# Fitting a helical minibinder to a halobacterial DCD domain

A tryptophan on a loop is the landmark of this site on a DCD domain-containing protein from Halobacteria. Beside it lie a helix that mixes charged and hydrophobic side chains and a loop carrying arginines. All structures and binding effects described here were computed, and none has been tested experimentally.

Target sequence: MGYWKFTCTWDTERECMIRRLFGNHEDTTDEGEKLAIEENDTLFLHRMMRKDSDRHGYLLGPFVAVSDAQENINPNAWSHLGSIDWQVEIDWVETVYSLDLDNWLEKTEPPAEITQYAQKFSDVSGIYLEGQLKNEGQIIIDYP

Starting binder, 94 residues: GKDIIDKAIDFVDKIKDKFKEKAKLSENLDEDAEDIIYSGAMDVFYLFMSGKFSEENLDEIVDEGVKDLLEKLAESNDEEIREEAKKSLEEVKQ

Co-folded model of the target and the binder:
């Protein structure tokens, strides 16, 4: 029922996808809400650019939570980067899209600002973002 | 495990190197350009994760992606990168 966003970097994305695991340093969103993801919630992944970049990066999704969020589902994940302990197992049902946020933001006024790290969306905003991924994004994962 | 993660890291790095080689890009890339190249490499990596392609197809897949990569770099805020990308676009057209 919920719609959430996690963030990755060039250092963390491969492990996200190999382990099918999203993680955040804290158990709260950028706005202070508990990251209380539940099984079957919809997830997005923000591939952020490095800190010196003027670009916004890419939004990836949709993914699905296949666990509730909790501490240390895999304590070995990202162990070289410190405490990325608040984790959720993920999968995908069909097609996953990538949306170039810079091109998209030039043409579109989103209903909610996309924050830098972890975020919860309203149902209206989440449904909208999922639709934008499908209509404007590029396919990056597809079932045979 | 760790063996699979290490292999994925190496494979993404290999894809990045092939992009740089085929795009005829110099060593004067800033971090923004490196992140664009990384993003292109991850898109290719996702294709291999899908099981639809094998490593023997890598050169063809990278060749198909080089134009799009250079088009993004041609919009760089860095004038030198922008002009290098535009020059490389002219040279890689076949």
């Amino acid at each position: 029922m919920g719609y959430w966003k996690f963030t990755c970097t060039w250092d963390t994305e491969r492990e996200c996808m190999i382990r099918r695991l999203f993680g955040n340093h804290e158990d709260t969103t950028d706005e202070g809400e508990k990251l209380a993801i539940e099984e079957n919630d919809t997830l997005f992944l923000h591939r952020m650019m490095r800190k010196d970049s003027d670009r916004h990066g890419y939004l990836l999704g949709p993914f699905v939570a296949v666990s509730d969020a909790q501490e240390n589902i895999n304590p070995n994940a990202w162990s070289h980067l410190g405490s990325i302990d608040w984790q959720v197992e993920i999968d995908w049902v069909e097609t996953v899209y990538s949306l170039d946020l810079d091109n998209w933001l030039e043409k579109t006024e989103p209903p909610a600002e996309i924050t830098q790290y972890a975020q919860k969306f309203s149902d209206v905003s989440g449904i909208y973002l999922e639709g934008q991924l499908k209509n404007e994004g590029q396919i990056i994962i597809d079932y045979p | 495990g760790k063996d699979i993660i290490d292999k994925a890291i190496d494979f993404v790095d290999k894809i990045k190197d092939k992009f740089k080689e085929k795009a005829k890009l110099s060593e004067n890339l800033d971090e923004d350009a490196e992140d664009i190249i990384y993003s292109g490499a991850m898109d290719v990596f996702y294709l291999f994760m899908s099981g639809k392609f094998s490593e023997e197809n890598l050169d063809e897949i990278v060749d198909e992606g080089v134009k799009d990569l250079l088009e993004k770099l041609a919009e760089s805020n860095d004038e030198e990168i922008r002009e290098e990308a535009k020059k490389s676009l002219e040279e890689v057209k076949q």

In the starting model, the binder's first helix lay against target Arg14, Glu15 and Ile18. Its second helix set Tyr38 against the landmark, target Trp10, while both Tyr38 and Tyr46 of the binder hydrogen-bonded to target Glu13. Each step edited the baseline, meaning the best design so far.

## Step 1: V12P and E31D

Together, V12P and E31D seemed to help predicted binding, and both entered the baseline. In the binder's first helix, Pro12 rested against target Arg14 as valine had. In the second, Glu31 had sat near the like charge of target Asp52, whereas the shorter Asp31 formed a salt bridge with target Arg50. Trading repulsion for attraction is plausibly useful, but this step could not separate the edits.

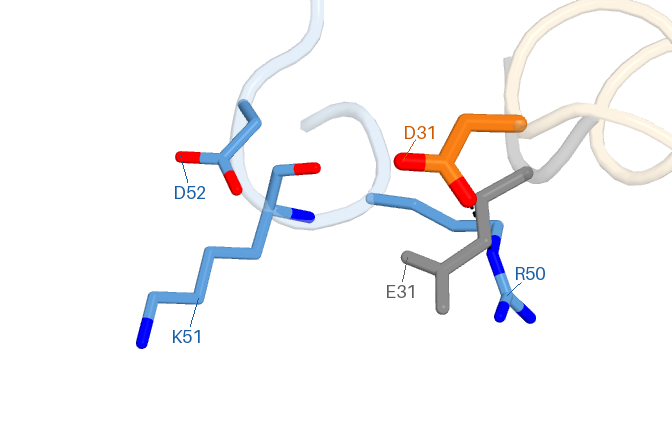
E31D beside target Arg50, Lys51 and Asp52, with the old side chain gray, the new one orange and target residues blue. Throughout, dashed lines are the polar contacts of just the one model drawn; only those that persist from model to model count as bonds in the text.

## Step 2: D31K

In the modelled complex, the D31K variant bound less favorably than the baseline, so Asp31 stayed. The lysine formed a salt bridge with target Asp52 in place of the one with Arg50, and binder Glu34 also lost touch with that arginine. Arg50 appeared to be the more valuable partner on this target loop.

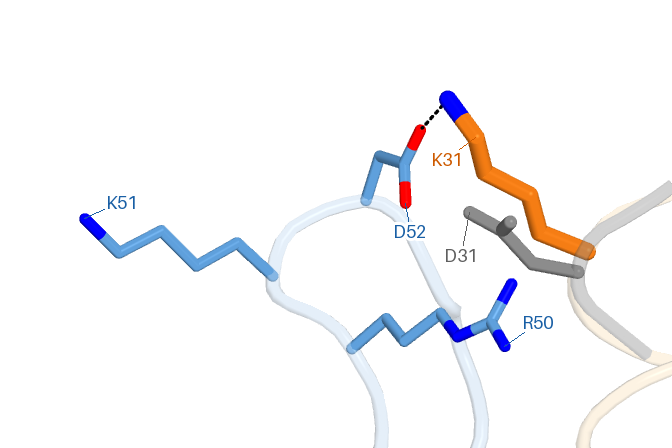
D31K with target Arg50, Lys51 and Asp52.

## Step 3: I9M

After I9M, the binder was predicted to hold the target more tightly, and the edit was kept. Like isoleucine, Met9 in the first helix made a backbone hydrogen bond with target Arg14 and touched Arg14, Glu15 and Ile18. It also reached target Arg19, suggesting that a longer, unbranched side chain covered this helix better.

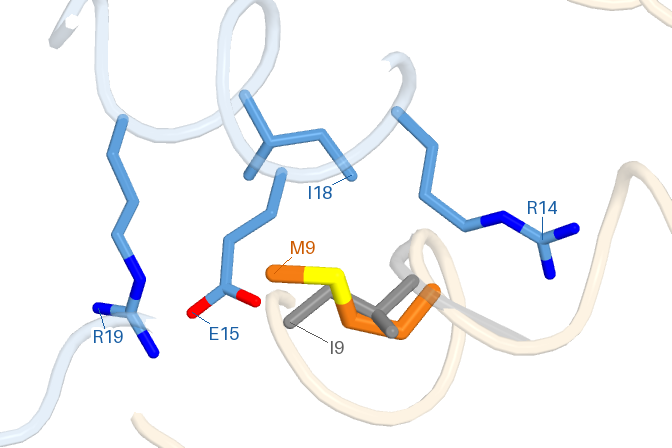
I9M with target Arg14, Glu15, Ile18 and Arg19.

## Step 4: D13E and D35W

The expected effect of D13E with D35W on affinity was detrimental, and neither was retained. Binder residue 13 kept its salt bridge to target Arg14. In the second helix, Trp35 lay against target Trp10 and Met49 but gave up the aspartate's salt bridge to Arg50. Removing an acid beside this arginine-bearing loop may have been costly, although either edit could have been responsible.

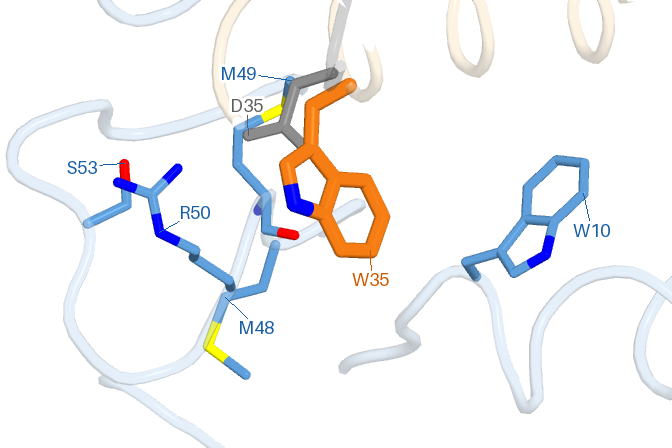
D35W with target Trp10, Met48, Met49, Arg50 and Ser53.

## Step 5: F11L

In predicted binding, the F11L variant was improved, and it became the baseline. Neither side chain at this first-helix position made steady contact with the target. Elsewhere, binder Asp35 gained a salt bridge to target Arg55, and binder Tyr46 met target Tyr143. The smaller leucine may have let the helices settle differently, but no direct contact explains the gain.

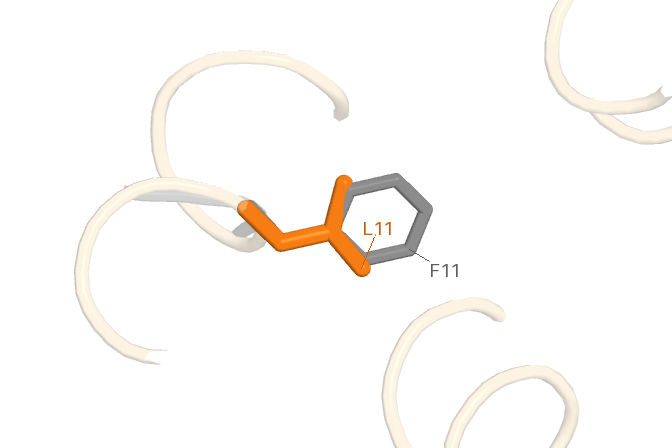
F11L, with no target residue close enough to be drawn.

## Step 6: P12V

The P12V edit, which restored the starting residue, seemed to hurt predicted binding badly, so proline stayed. Valine still touched target Arg14, but binder Met9 lost target Arg19 and binder Asp35 lost its bridge to target Arg55. This isolated one edit from step 1 and suggested that proline mattered in itself, perhaps because its ring constrains the backbone and so positions other residues.

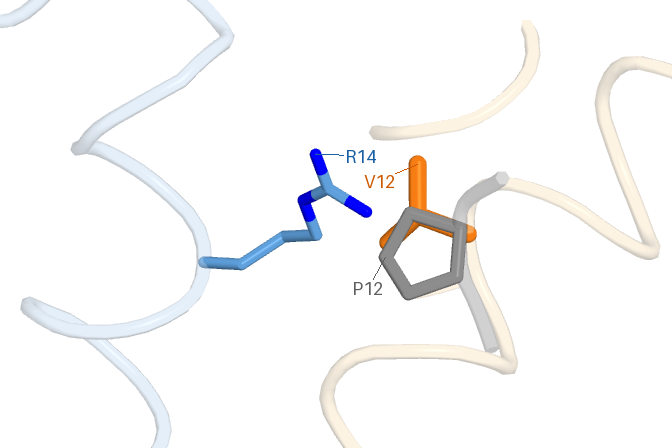
P12V beside target Arg14.

## Step 7: P12V and M49F

With P12V and M49F together, the modelled binder bound far less favorably, and both were discarded. Phe49, late in the second helix, traded methionine's contact with target Tyr143 for target Met17, Trp92 and Ile141. Binder Val12 still met target Arg14, but the same links to target Arg19 and Arg55 disappeared. Since valine alone had been very damaging, the most one can say is that phenylalanine did not rescue it.

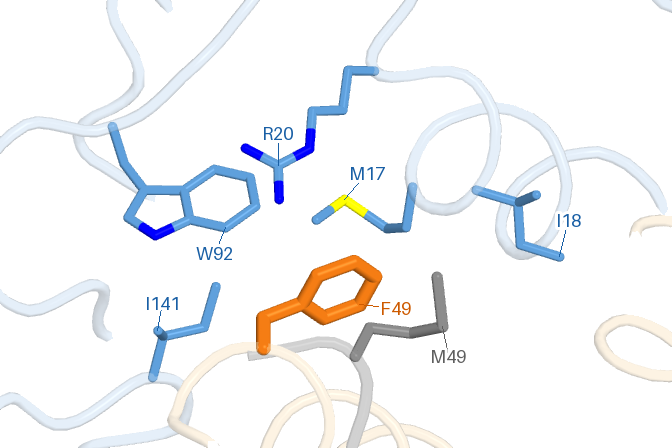
M49F with target Met17, Ile18, Arg20, Trp92 and Ile141, the old binder laid onto the new pose.

## Step 8: D43S

After D43S, the binder was expected to grip the target more tightly, and serine was carried forward. Asp43 in the second helix had only grazed target Ile140, and Ser43 made no lasting contact. Binder Glu34 shifted from target Arg50 to Trp10, and binder Asp35 gained target Tyr58. Removing a charge beside a hydrophobic residue may have lowered the cost of shedding water.

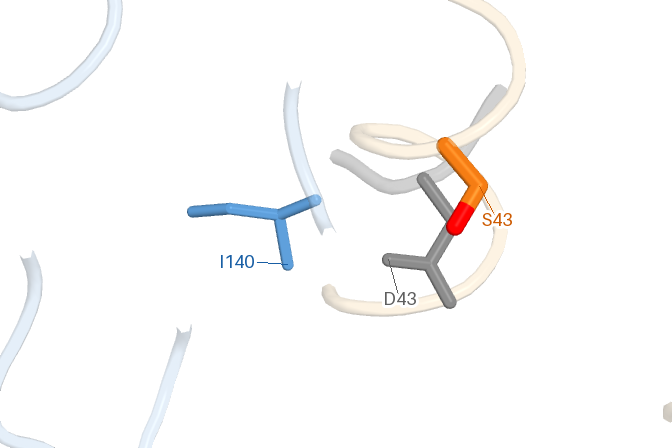
D43S near target Ile140.

## Step 9: I5Q and Y38R

The computed effect of I5Q with Y38R on affinity was strongly detrimental, and the baseline stood. Binder Ile5 had leaned on target Ile18, whereas glutamine merely brushed Arg19. Binder Arg38 still touched target Trp10, but lost tyrosine's hydrogen bonds to that residue's backbone and to target Glu13, and brought a positive charge near target Arg50. Both edits looked chemically unfavorable, and their shares could not be separated.

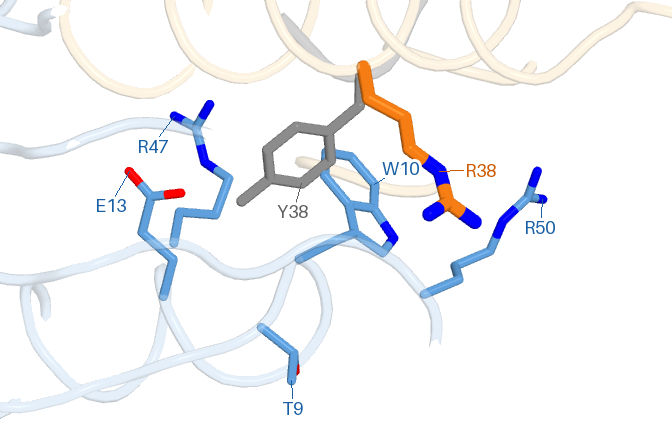
Y38R with target Thr9, Trp10, Glu13, Arg47 and Arg50.

## Step 10: Y46M

As for predicted binding, the Y46M variant was severely impaired, and tyrosine was kept. Methionine at this second-helix position preserved contact with target Met17 and Ile141 and added Ile140, but could not donate the hydrogen bond to target Glu13. Hydrophobic contact alone apparently did not replace a rigid ring that delivered a hydroxyl to that acid.

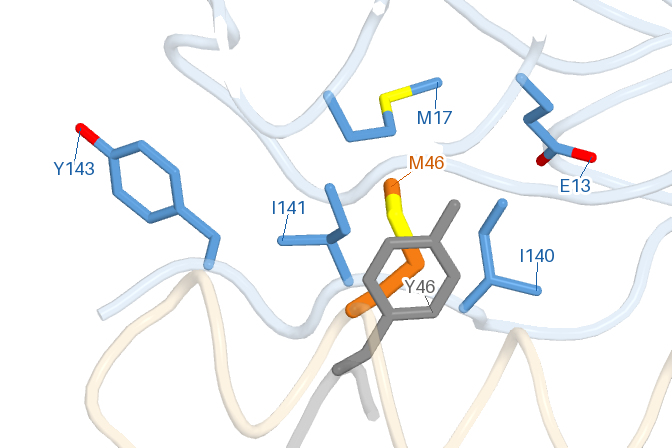
Y46M with target Glu13, Met17, Ile140, Ile141 and Tyr143.

## Step 11: D13E

On its own, D13E seemed to do great harm to predicted binding and was dropped. Binder Asp13 had formed a salt bridge with target Arg14, which glutamate now scarcely contacted. With charge unchanged, the extra methylene probably made for a poorer fit. Glutamate had kept the bridge in step 4, in a different background, so that setback cannot be confidently assigned to either of its edits.

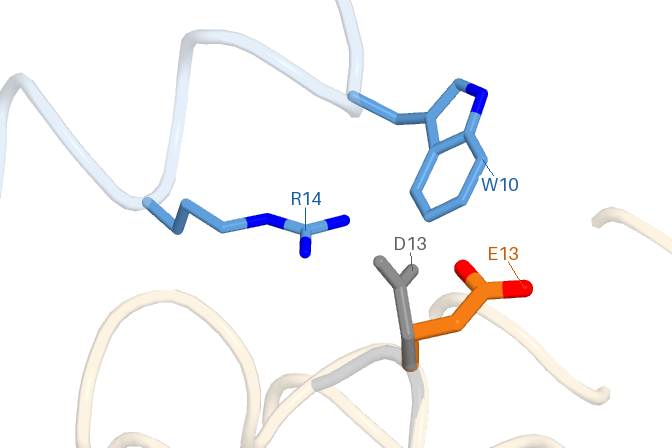
D13E with target Trp10 and Arg14.

## Step 12: M9Q

In the computed complex, the M9Q variant bound far less favorably than the baseline and was set aside. Binder Gln9 kept the backbone hydrogen bond with target Arg14 and the contact with Ile18, but lost Glu15 and Arg19. Glutamine is nearly as long as methionine, so its polar amide was probably less suited to lying along this helix.

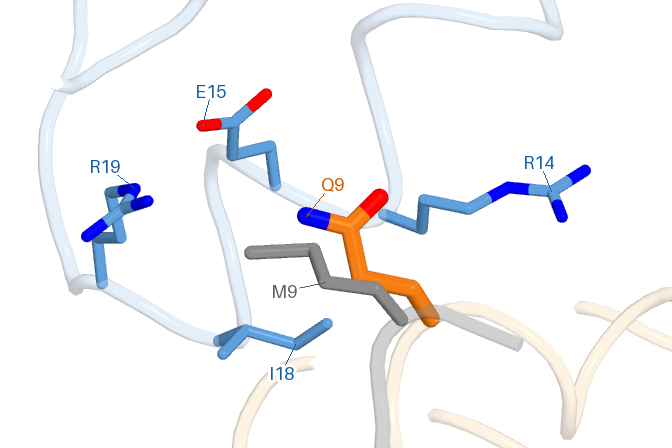
M9Q with target Arg14, Glu15, Ile18 and Arg19.

## Step 13: M9H

After M9H, the binder's predicted hold was much looser, and methionine stayed. Histidine retained the backbone hydrogen bond and lay against target Arg14, but left target Glu15, Ile18 and Arg19. A rigid, polar ring presumably could not follow the surface as a flexible chain did.

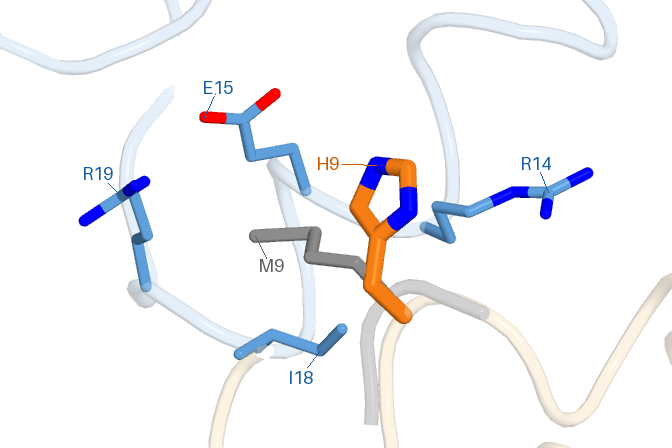
M9H with target Arg14, Glu15, Ile18 and Arg19.

## Step 14: P12A

The expected effect of P12A on affinity was highly detrimental, leaving the baseline unchanged. Alanine still touched target Arg14, but binder Met9 lost both its backbone hydrogen bond to that arginine and its reach to target Arg19. Alanine normally suits a helix better than proline does, which again pointed to a role for proline's particular geometry.

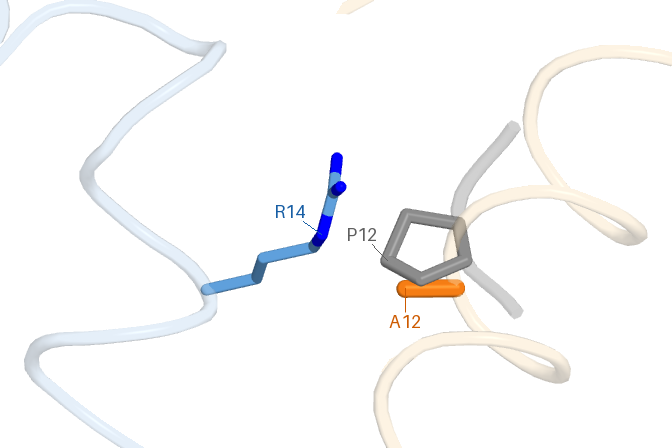
P12A beside target Arg14.

## Step 15: P12I

In modelled binding, the P12I variant was greatly impaired, and it was not adopted. Binder Pro12 had rested on target Arg14, but the isoleucine variant could not be placed reliably on the target. The result agreed with those for valine and alanine, though there were no trustworthy contacts to explain it.

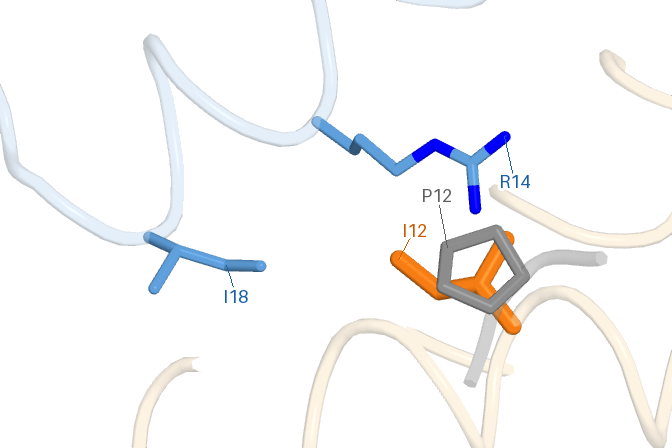
P12I with target Arg14 and Ile18.

## Step 16: M9V

The M9V edit seemed to weaken predicted binding sharply and was rejected. Binder Val9 kept the backbone hydrogen bond and touched target Arg14 and Ile18, but fell short of Glu15 and Arg19. Taken with isoleucine, glutamine and histidine, it suggested that this position needed both reach and nonpolar character.

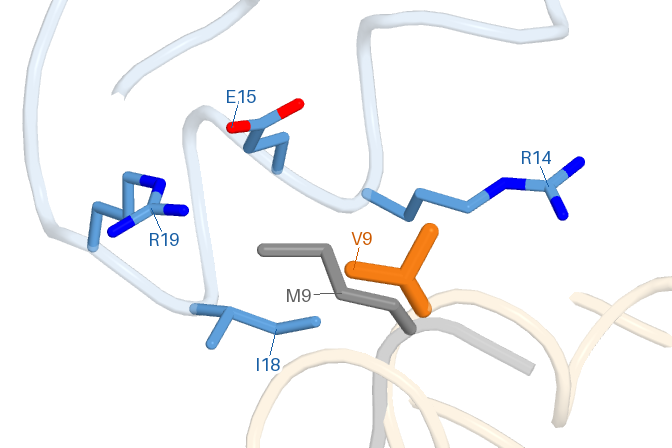
M9V with target Arg14, Glu15, Ile18 and Arg19.

## The final design and what the target wants

The best design was the baseline from step 8, carrying I9M, F11L, V12P, E31D and D43S. It was predicted to bind far better than the starting design, with a confidently modelled interface.

Final sequence: GKDIIDKAMDLPDKIKDKFKEKAKLSENLDDDAEDIIYSGAMSVFYLFMSGKFSEENLDEIVDEGVKDLLEKLAESNDEEIREEAKKSLEEVKQ

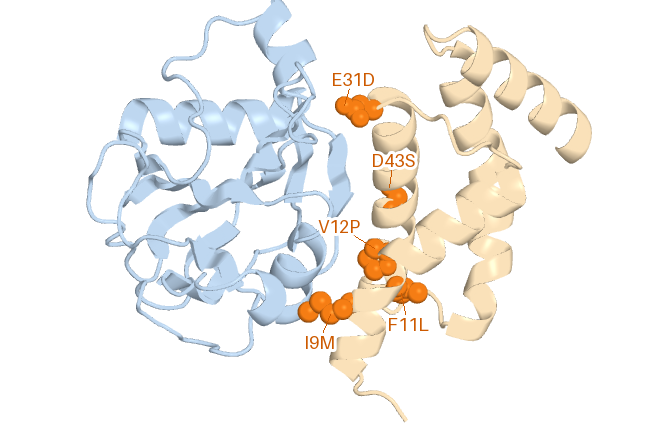
The final complex, with the target pale blue, the binder pale orange and side chains that differ from the start as orange spheres.

Along the target helix, the predictions favored a long, flexible, nonpolar methionine at binder position 9, with proline at 12 and a short acid at 13 facing target Arg14. Binder Ile5, Ala8 and Phe45 covered target Ile18. On the second helix, binder Tyr38 and Tyr46 combined aromatic packing with hydrogen bonds to target Glu13, though only Tyr46 was tested alone. Binder Asp31, Asp32 and Asp35 complemented target Arg50 and Arg55. Away from steady contact, the models preferred leucine to phenylalanine at binder position 11 and serine to aspartate at 43.

The predictions argued against branched or polar residues at binder position 9, valine, alanine or isoleucine at 12, a longer acid at 13, lysine at 31 and methionine at 46. Glutamine at 5, tryptophan at 35 and arginine at 38 also looked unpromising, but were seen only alongside another edit.